User: The target is a bacterial DUF4442 domain-containing protein: MKVHLMPEHRNKNDIQRRWDALNKIPFGKRIFDLMIKLYIPYTGSMSAHVQELRPGYAKVCLRDRRKVRNHLNSVHAVALANLAEYTGNLALVCGMPEDARFIVKNISIDYLKKARGTLTGECQAPIVSNNQKQEFSVYVTIKDSEGDVVVNGKLLTLIGPIKTDSR
The starting minibinder is: DDFDEEDVDELVEDFDGKSPIEQLIATIKIMISFLKSMRKQLAAMEDDFDDDEDEGYQEIRNARRKINILLRVLKPALAVLQAIANN

Backbone model:
């Protein structure tokens, strides 16, 4: 008797698979937050918390704490840029095939409103179906607790093949 | 390394039915599997740099170094827990 693996049971990205597994155990989202920091740099002292993760989609919260505030009692521009980059990269990487990689060429941030309180980054990134050289603009929106957009971010991202796994 | 071959879906299978020490063992195995997957992806990214010796390349190398340090702590911890569970 053979069990036939159906094409519609799509092969999940390894990071997405680990998110799904971790969500089945106690403190799984916290464990994910700790582990993924090593893969996506520049989360620094930012205590970002991943709330939702699907291929091509990420939702990430950042609490308004003293460490991330400027002297005008709002969240630092650097922390907002880091949240946008983190959210966008996470959404993209979970929607990429295992034989593709990406590099962010440029990050453009529009600061639209003073950021106060808990902030939520949200991103719907393109689903990358192959590893061919290509370029995407990945857009991230950061909103405050009132639902107002405080940041629009754009990550100019290069996709390409990874070399054979000889290293 | 046998830990790399364990499917994370199998590790969480019937998680609530495992004893507390078995739950901890499964959790650590998931963490190790995650770190190894990230390390492999980061290594592939190093090879794809266009000889641009920028900060991105160095960040990837630093991330791999941190992952290796964590694995050196987690693997022995797992071995101790497994020995305890087998008694």
């Amino acid at each position: 008797m053979k069990v036939h693996l159906m094409p519609e049971h799509r092969n999940k990205n390894d990071i997405q698979r680990r998110w799904d597994a971790l969500n089945k155990i106690p403190f799984g989202k916290r464990i994910f937050d700790l582990m993924i920091k090593l893969y996506i740099p520049y989360t620094g002292s930012m205590s970002a918390h991943v709330q939702e993760l699907r291929p091509g989609y990420a939702k990430v919260c950042l609490r308004d704490r003293r460490k991330v505030r400027n002297h005008l009692n709002s969240v630092h521009a650097v922390a907002l840029a880091n949240l946008a980059e983190y959210t966008g990269n996470l959404a993209l990487v979970c929607g990429m095939p295992e034989d593709a990689r990406f590099i962010v060429k440029n990050i453009s941030i529009d600061y639209l409103k003073k950021a106060r309180g808990t902030l939520t980054g949200e991103c719907q990134a393109p689903i990358v179906s192959n590893n061919q050289k290509q370029e995407f603009s990945v857009y991230v929106t950061i909103k405050d607790s009132e639902g107002d957009v405080v940041v629009n971010g754009k990550l100019l991202t290069l996709i390409g093949p990874i070399k054979t796994d000889s290293r | 390394d046998d830990f790399d071959e364990e499917d994370v879906d199998e590790l969480v299978e019937d998680f609530d039915g495992k004893s507390p020490i078995e739950q901890l063992i499964a959790t650590i195995k998931i963490m190790i599997s995650f770190l190894k997957s990230m390390r492999k992806q980061l290594a592939a990214m190093e090879d794809d740099f266009d000889d641009d010796e920028d900060e991105g390349y160095q960040e990837i190398r630093n991330a791999r170094r941190k992952i290796n340090i964590l694995l050196r702590v987690l693997k022995p911890a797992l071995a101790v827990l497994q020995a305890i569970a087998n008694n």

Advisor: Every structure and outcome discussed here is computed, and none rests on a binding measurement.

User: The first step is F34Y/Q41L. What happens?

Advisor: The variant is predicted to bind more weakly. In the parent sequence, Phe34 on helix 2 lies against the target's Arg18, Leu22, Phe32 and Met35, while Gln41 hydrogen-bonds to the target's Tyr39. The variant has no reliable modelled pose. A hydroxyl in that mostly greasy pocket could be costly, as could losing the hydrogen bond. Neither change is kept.

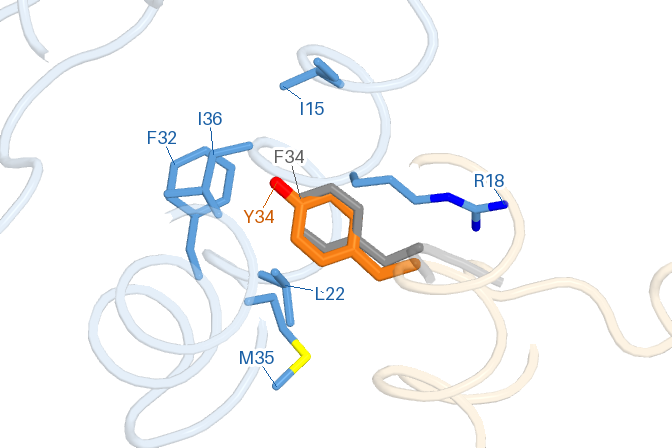
F34Y, with the old side chain gray, the new one orange, and target residues including Arg18, Leu22, Phe32 and Met35 blue. These views use one predicted model apiece and draw its polar contacts as dashes; the description keeps to bonds found in a majority of the models.

User: What about D48Q, further along helix 2?

Advisor: Predicted binding is much stronger. Asp48 forms a salt bridge with the target's Arg101. Gln48 gives that up, rests against the target's Ile162 and hydrogen-bonds to the backbone of Lys163. A longer, neutral amide may suit this loop better than a short acid. D48Q joins the parent sequence.

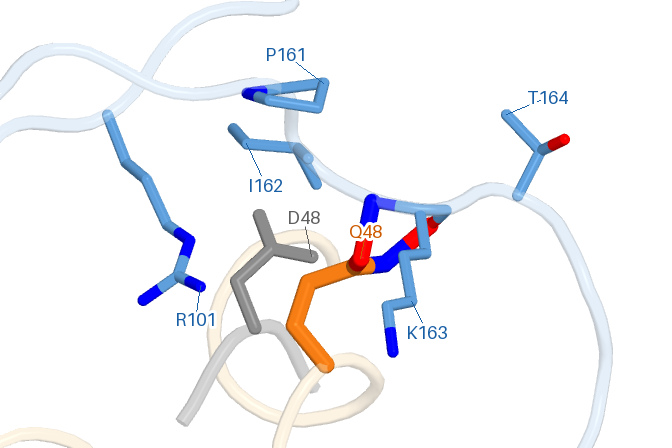
D48Q beside the target's Arg101, Ile162 and Lys163.

User: And K18Q/K66R?

Advisor: This pair is predicted to bind far worse and is dropped. The binder's loop position 18 has no lasting target contact with either side chain. On helix 3, Lys66 leans on the target's Leu38, whereas Arg66 hydrogen-bonds to its backbone and reaches Pro41. Elsewhere, the binder's Val8, Thr27 and Ser33 lose contacts, but which change is responsible is unclear.

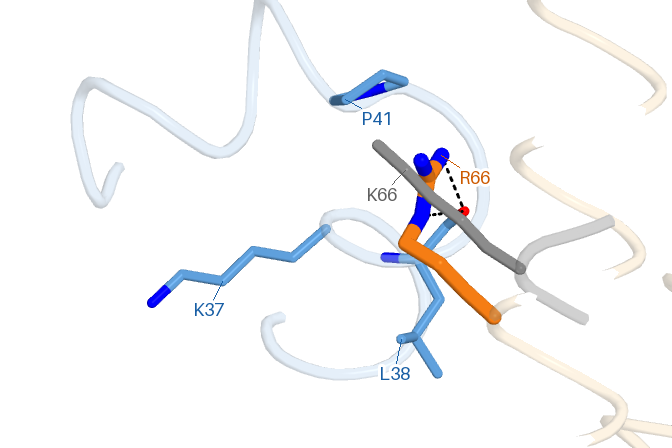
K66R near the target's Lys37, Leu38 and Pro41.

User: How does S19L fare?

Advisor: By the model, it is much less likely to bind. Ser19 sits in a binder loop with no steady hold on the target, and the variant cannot be placed with confidence, so contacts don't explain the result. Ser19 stays.

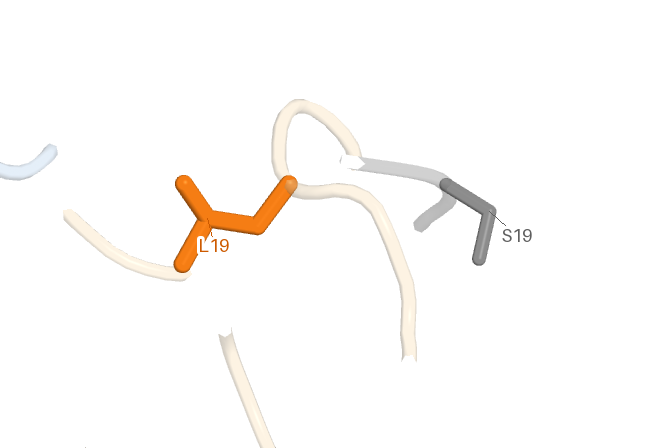
S19L laid onto the parent sequence's pose, with no target residue near enough to draw.

User: Next is S37M/K66R.

Advisor: That design is predicted to bind more tightly. On helix 2, Met37 trades serine's hydrogen bond to the target's Asp14 for packing across Asp14, Ile15 and Arg18. Arg66 again bonds to the backbone of the target's Leu38, and touches both Leu38 and Pro41. The broader coverage plausibly outweighs some packing lost at the target's Tyr39 and Ile162, though neither change can take the credit alone. Both carry forward.

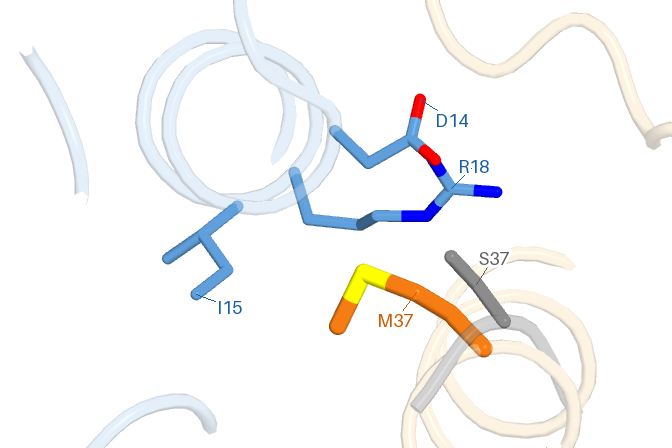
S37M against the target's Asp14, Ile15 and Arg18.

User: What does V12D/F15M do?

Advisor: It makes predicted binding much weaker. Val12 on helix 1 nestles against the target's Ala21 and Lys24, and Asp12 holds neither. In the following loop, Phe15 covers the target's Ile25 and Pro26, while Met15 reaches only Ile25. The binder's Val8 also loses its packing. This edge of the site seems to need nonpolar cover, and the pair is set aside.

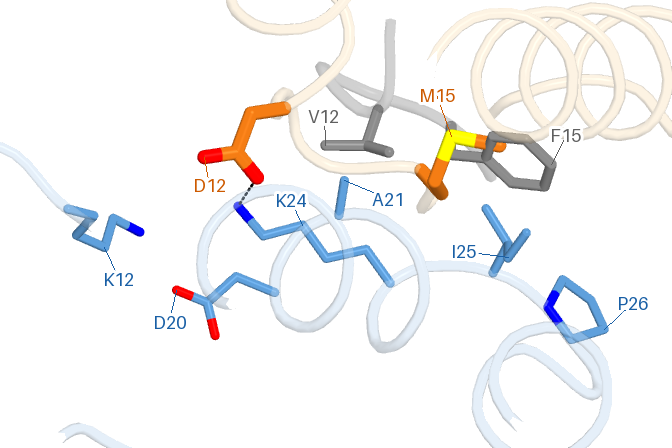
V12D and F15M near the target's Ala21, Lys24, Ile25 and Pro26.

User: And E5R/R66S?

Advisor: The variant is predicted to bind worse, so the parent sequence stands. On helix 1, Glu5 has no steady partner, and Arg5 only grazes the target's Arg10. Ser66 loses all of arginine's contacts with the target's Leu38 and Pro41. That loss is a likely cause, although adding positive charge near the target's arginines may also hurt.

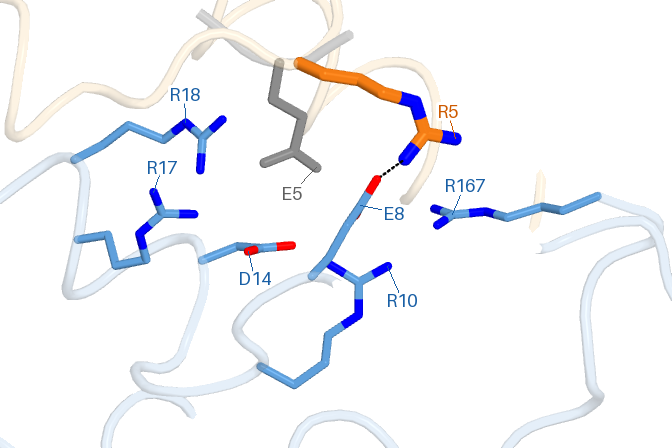
E5R near the target's Arg10, Asp14, Arg17 and Arg18.

User: How about E6A/T27V?

Advisor: Predicted binding is weaker. Position 6 on helix 1 stays clear of the target either way. Thr27 on helix 2 rests on the target's Ile25, while the similarly sized Val27 merely brushes Ile25 and Ile31. The binder gains some packing elsewhere, so the contacts give no clear explanation. Neither change is retained.

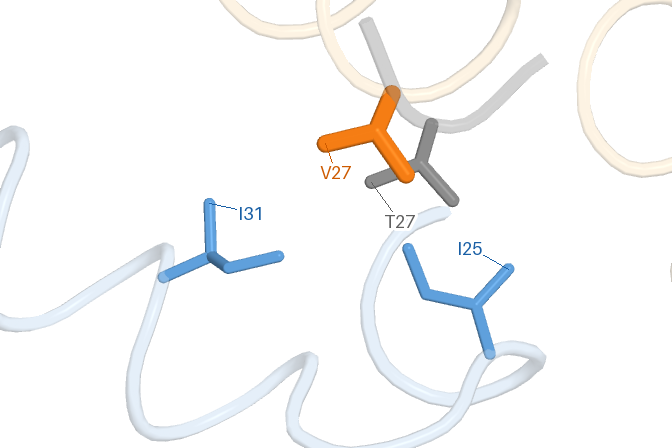
T27V beside the target's Ile25 and Ile31.

User: What comes of I30D/L42E?

Advisor: The model makes this design far less likely to bind. Both positions are on helix 2, where Ile30 meets the target's Leu22 and Ile25, and Leu42 meets Tyr39. With acids in their place, no dependable pose emerges. Burying charges against nonpolar surfaces is probably the trouble, and the pair is discarded.

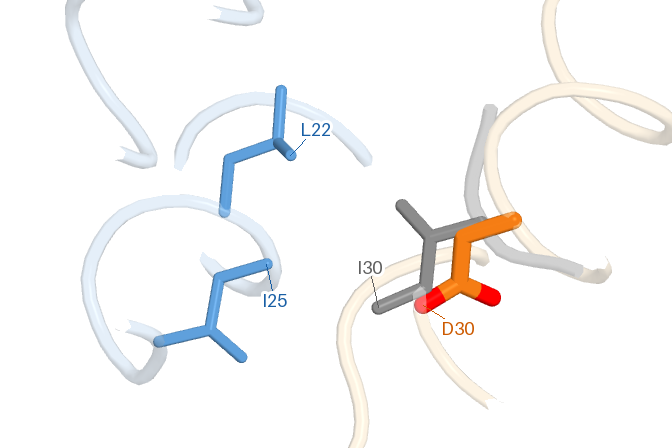
I30D laid onto the parent sequence's pose, by the target's Leu22 and Ile25.

User: And I30L/Q41R?

Advisor: These changes are predicted to make the design bind better. Leu30 stays on the target's Leu22 and shifts from Ile25 to Ala21. Gln41 offers a hydrogen bond to the target's Tyr39, whereas Arg41 lies along Ile15 and Tyr39 and forms a salt bridge with Asp14. Arginine's long stem and charged tip seem to fit this mixed surface, though its share of the gain is unknown. Both enter the parent sequence.

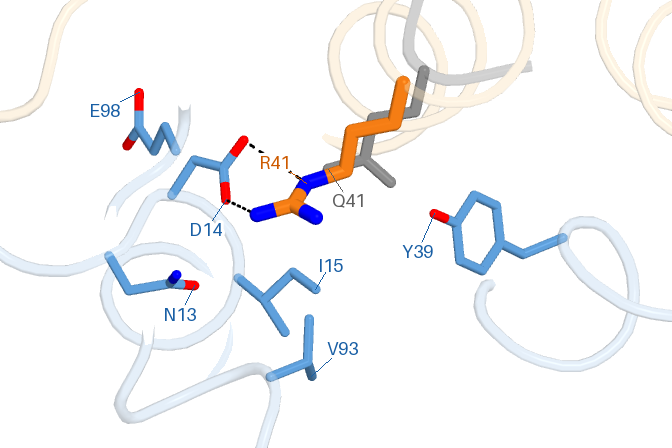
Q41R among the target's Asp14, Ile15, Tyr39 and Glu98.

User: What does M37D do?

Advisor: It is predicted to bind much more weakly. Of methionine's contacts with the target's Asp14, Ile15 and Arg18, only Arg18 remains, and the new negative charge sits close to Asp14. The binder's Arg41 also switches its salt bridge from the target's Asp14 to Glu98. Repulsion and lost packing probably both contribute, and Met37 stays.

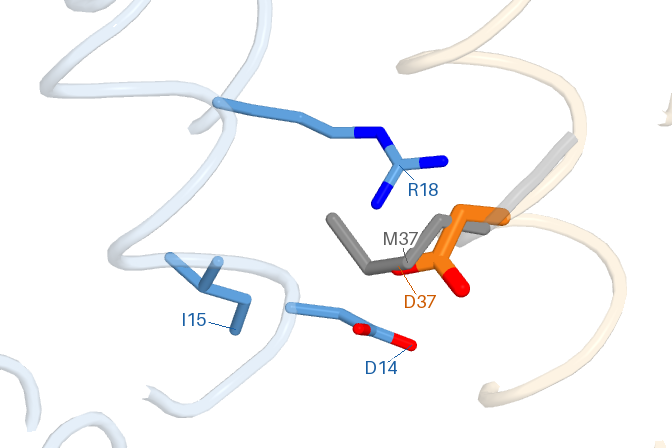
M37D facing the target's Asp14, Ile15 and Arg18.

User: Now E5N/D47Y?

Advisor: Predicted binding is about the same. Asn5, like Glu5, finds no regular partner. On helix 2, Asp47 skims the target's Lys163, and Tyr47 does little more, skimming Lys163 and Arg167. Both positions appear peripheral, and the parent sequence is unchanged.

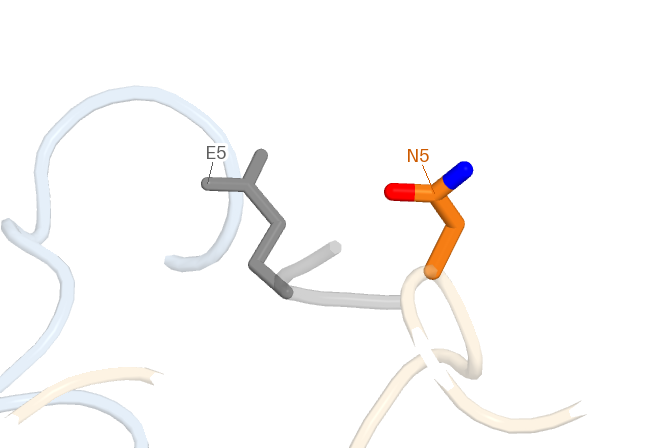
E5N, with the old binder laid onto the new pose and no target residue within drawing range.

User: And L42I/A44T?

Advisor: The design is predicted to bind about as well as before. Ile42 preserves leucine's contact with the target's Tyr39, as one might expect of a similar nonpolar side chain. Nearby on helix 2, Thr44 settles against the target's Ile162, which Ala44 hardly reaches. The extra contact brings no evident benefit, and neither change is adopted.

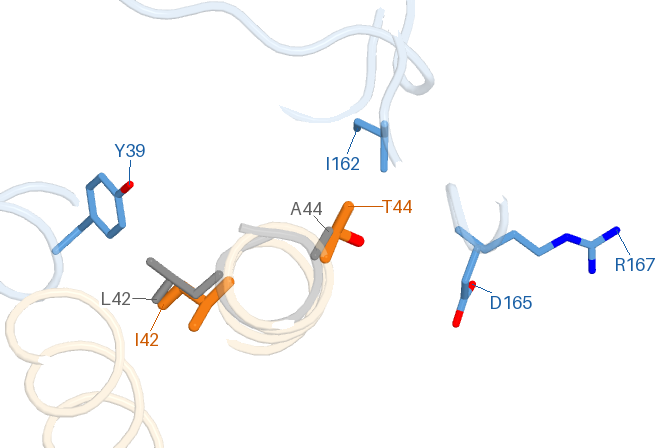
L42I and A44T near the target's Tyr39 and Ile162.

User: What about F3G/M38Q?

Advisor: Binding is predicted to be far weaker. The binder's loop position 3 makes no sustained target contact before or after. Met38 on helix 2 presses on the target's Met35 and Tyr39. Gln38 keeps Tyr39 but exchanges the Met35 packing for a hydrogen bond to its backbone, and the binder's Arg41 loses its salt bridge. A polar group may fit poorly here, or glycine may loosen the binder itself. The pair is dropped.

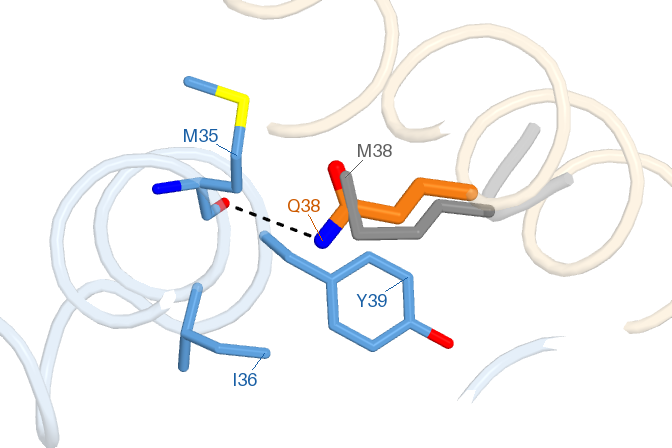
M38Q beside the target's Met35, Ile36 and Tyr39.

User: How does F15T fare?

Advisor: It is predicted to bind worse. Thr15 hydrogen-bonds to the backbone of the target's Lys24 but gives up the ring's contacts with Ile25 and Pro26. New polar contacts from the binder's Glu5 and Glu6 do not make up for it. Since this change comes alone, it points directly to the value of Phe15, which stays.

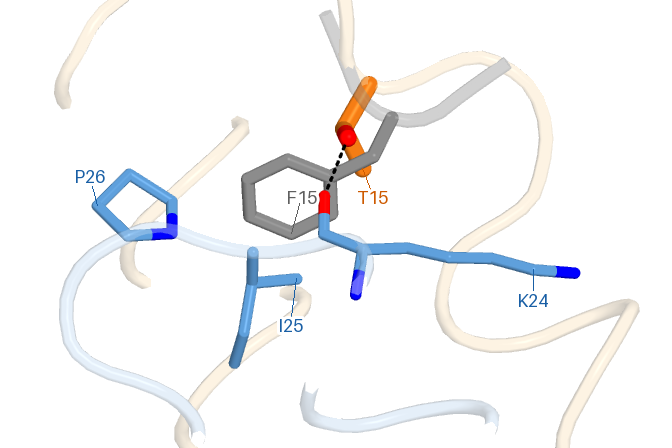
F15T by the target's Lys24, Ile25 and Pro26.

User: And F15M/M38F?

Advisor: By the model, this variant is far less likely to bind. Met15 again touches the target's Ile25 but misses Pro26, and the binder's Val12 slips off Ile25. Phe38 keeps the target's Met35 and Tyr39 and adds Ile36. Lost cover at position 15 could be responsible, as could a rigid ring crowding position 38. Neither change is kept.

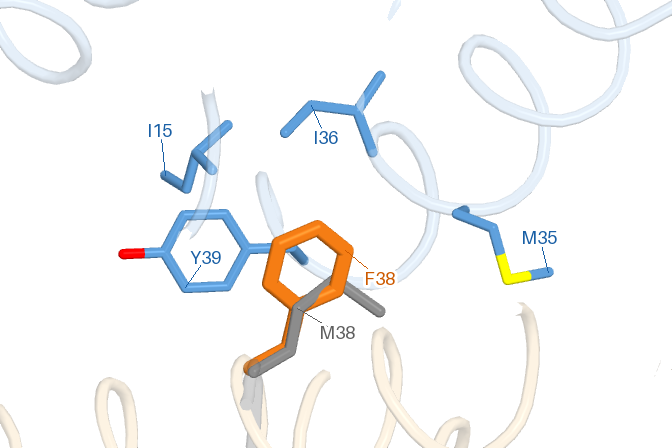
M38F among the target's Ile15, Met35, Ile36 and Tyr39.

User: What does G56F do?

Advisor: It leaves predicted binding essentially unchanged. Neither glycine nor phenylalanine at this helix 3 position engages the target steadily, so the added bulk seems to have little to act on. The binder's Gln48 regains contact with the target's Ile162, to no clear effect. Gly56 remains.

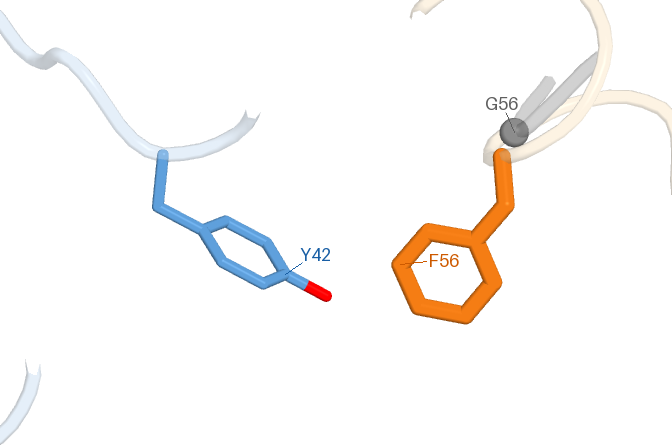
G56F with the target's Tyr42.

User: Which design comes out best overall?

Advisor: The one carrying I30L/S37M/Q41R/D48Q/K66R. It is predicted to bind much more tightly than the starting design, and its interface is modelled with confidence.

Its sequence is: DDFDEEDVDELVEDFDGKSPIEQLIATIKLMISFLKMMRKRLAAMEDQFDDDEDEGYQEIRNARRRINILLRVLKPALAVLQAIANN

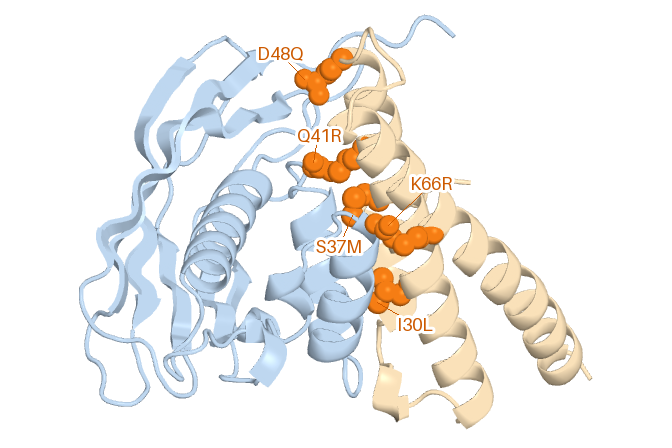
The whole final complex, with the target pale blue, the binder pale orange and side chains that differ from the start as orange spheres.

User: So what does this target want from a binder?

Advisor: The predictions favor a nonpolar face on helix 2. The binder's Leu30, Phe34, Leu35 and Met38 cover the target's Ala21, Leu22, Phe32, Met35 and Tyr39, and either leucine or isoleucine serves at position 42. Beside that face, the binder's Val8, Val12, Phe15 and Thr27 cover the target from Arg17 to Pro26, with the aromatic ring at 15 preferred to threonine.

At the rim, the favored design uses long side chains. Met37 and Arg41 meet the target's Asp14 and Ile15, Arg66 bonds to the backbone of the target's Leu38, and neutral Gln48 ends up hydrogen-bonded to the target's Arg101. Only Gln48 shows its gain as a single change.

The predictions argue against an acid at binder position 37 and against leucine at loop position 19. With less certainty, since these changes come in pairs, they also disfavor acids at 12, 30 and 42, tyrosine at 34, glutamine or phenylalanine at 38, and serine at 66. Extra bulk at 44, 47 or 56 offers no clear predicted gain.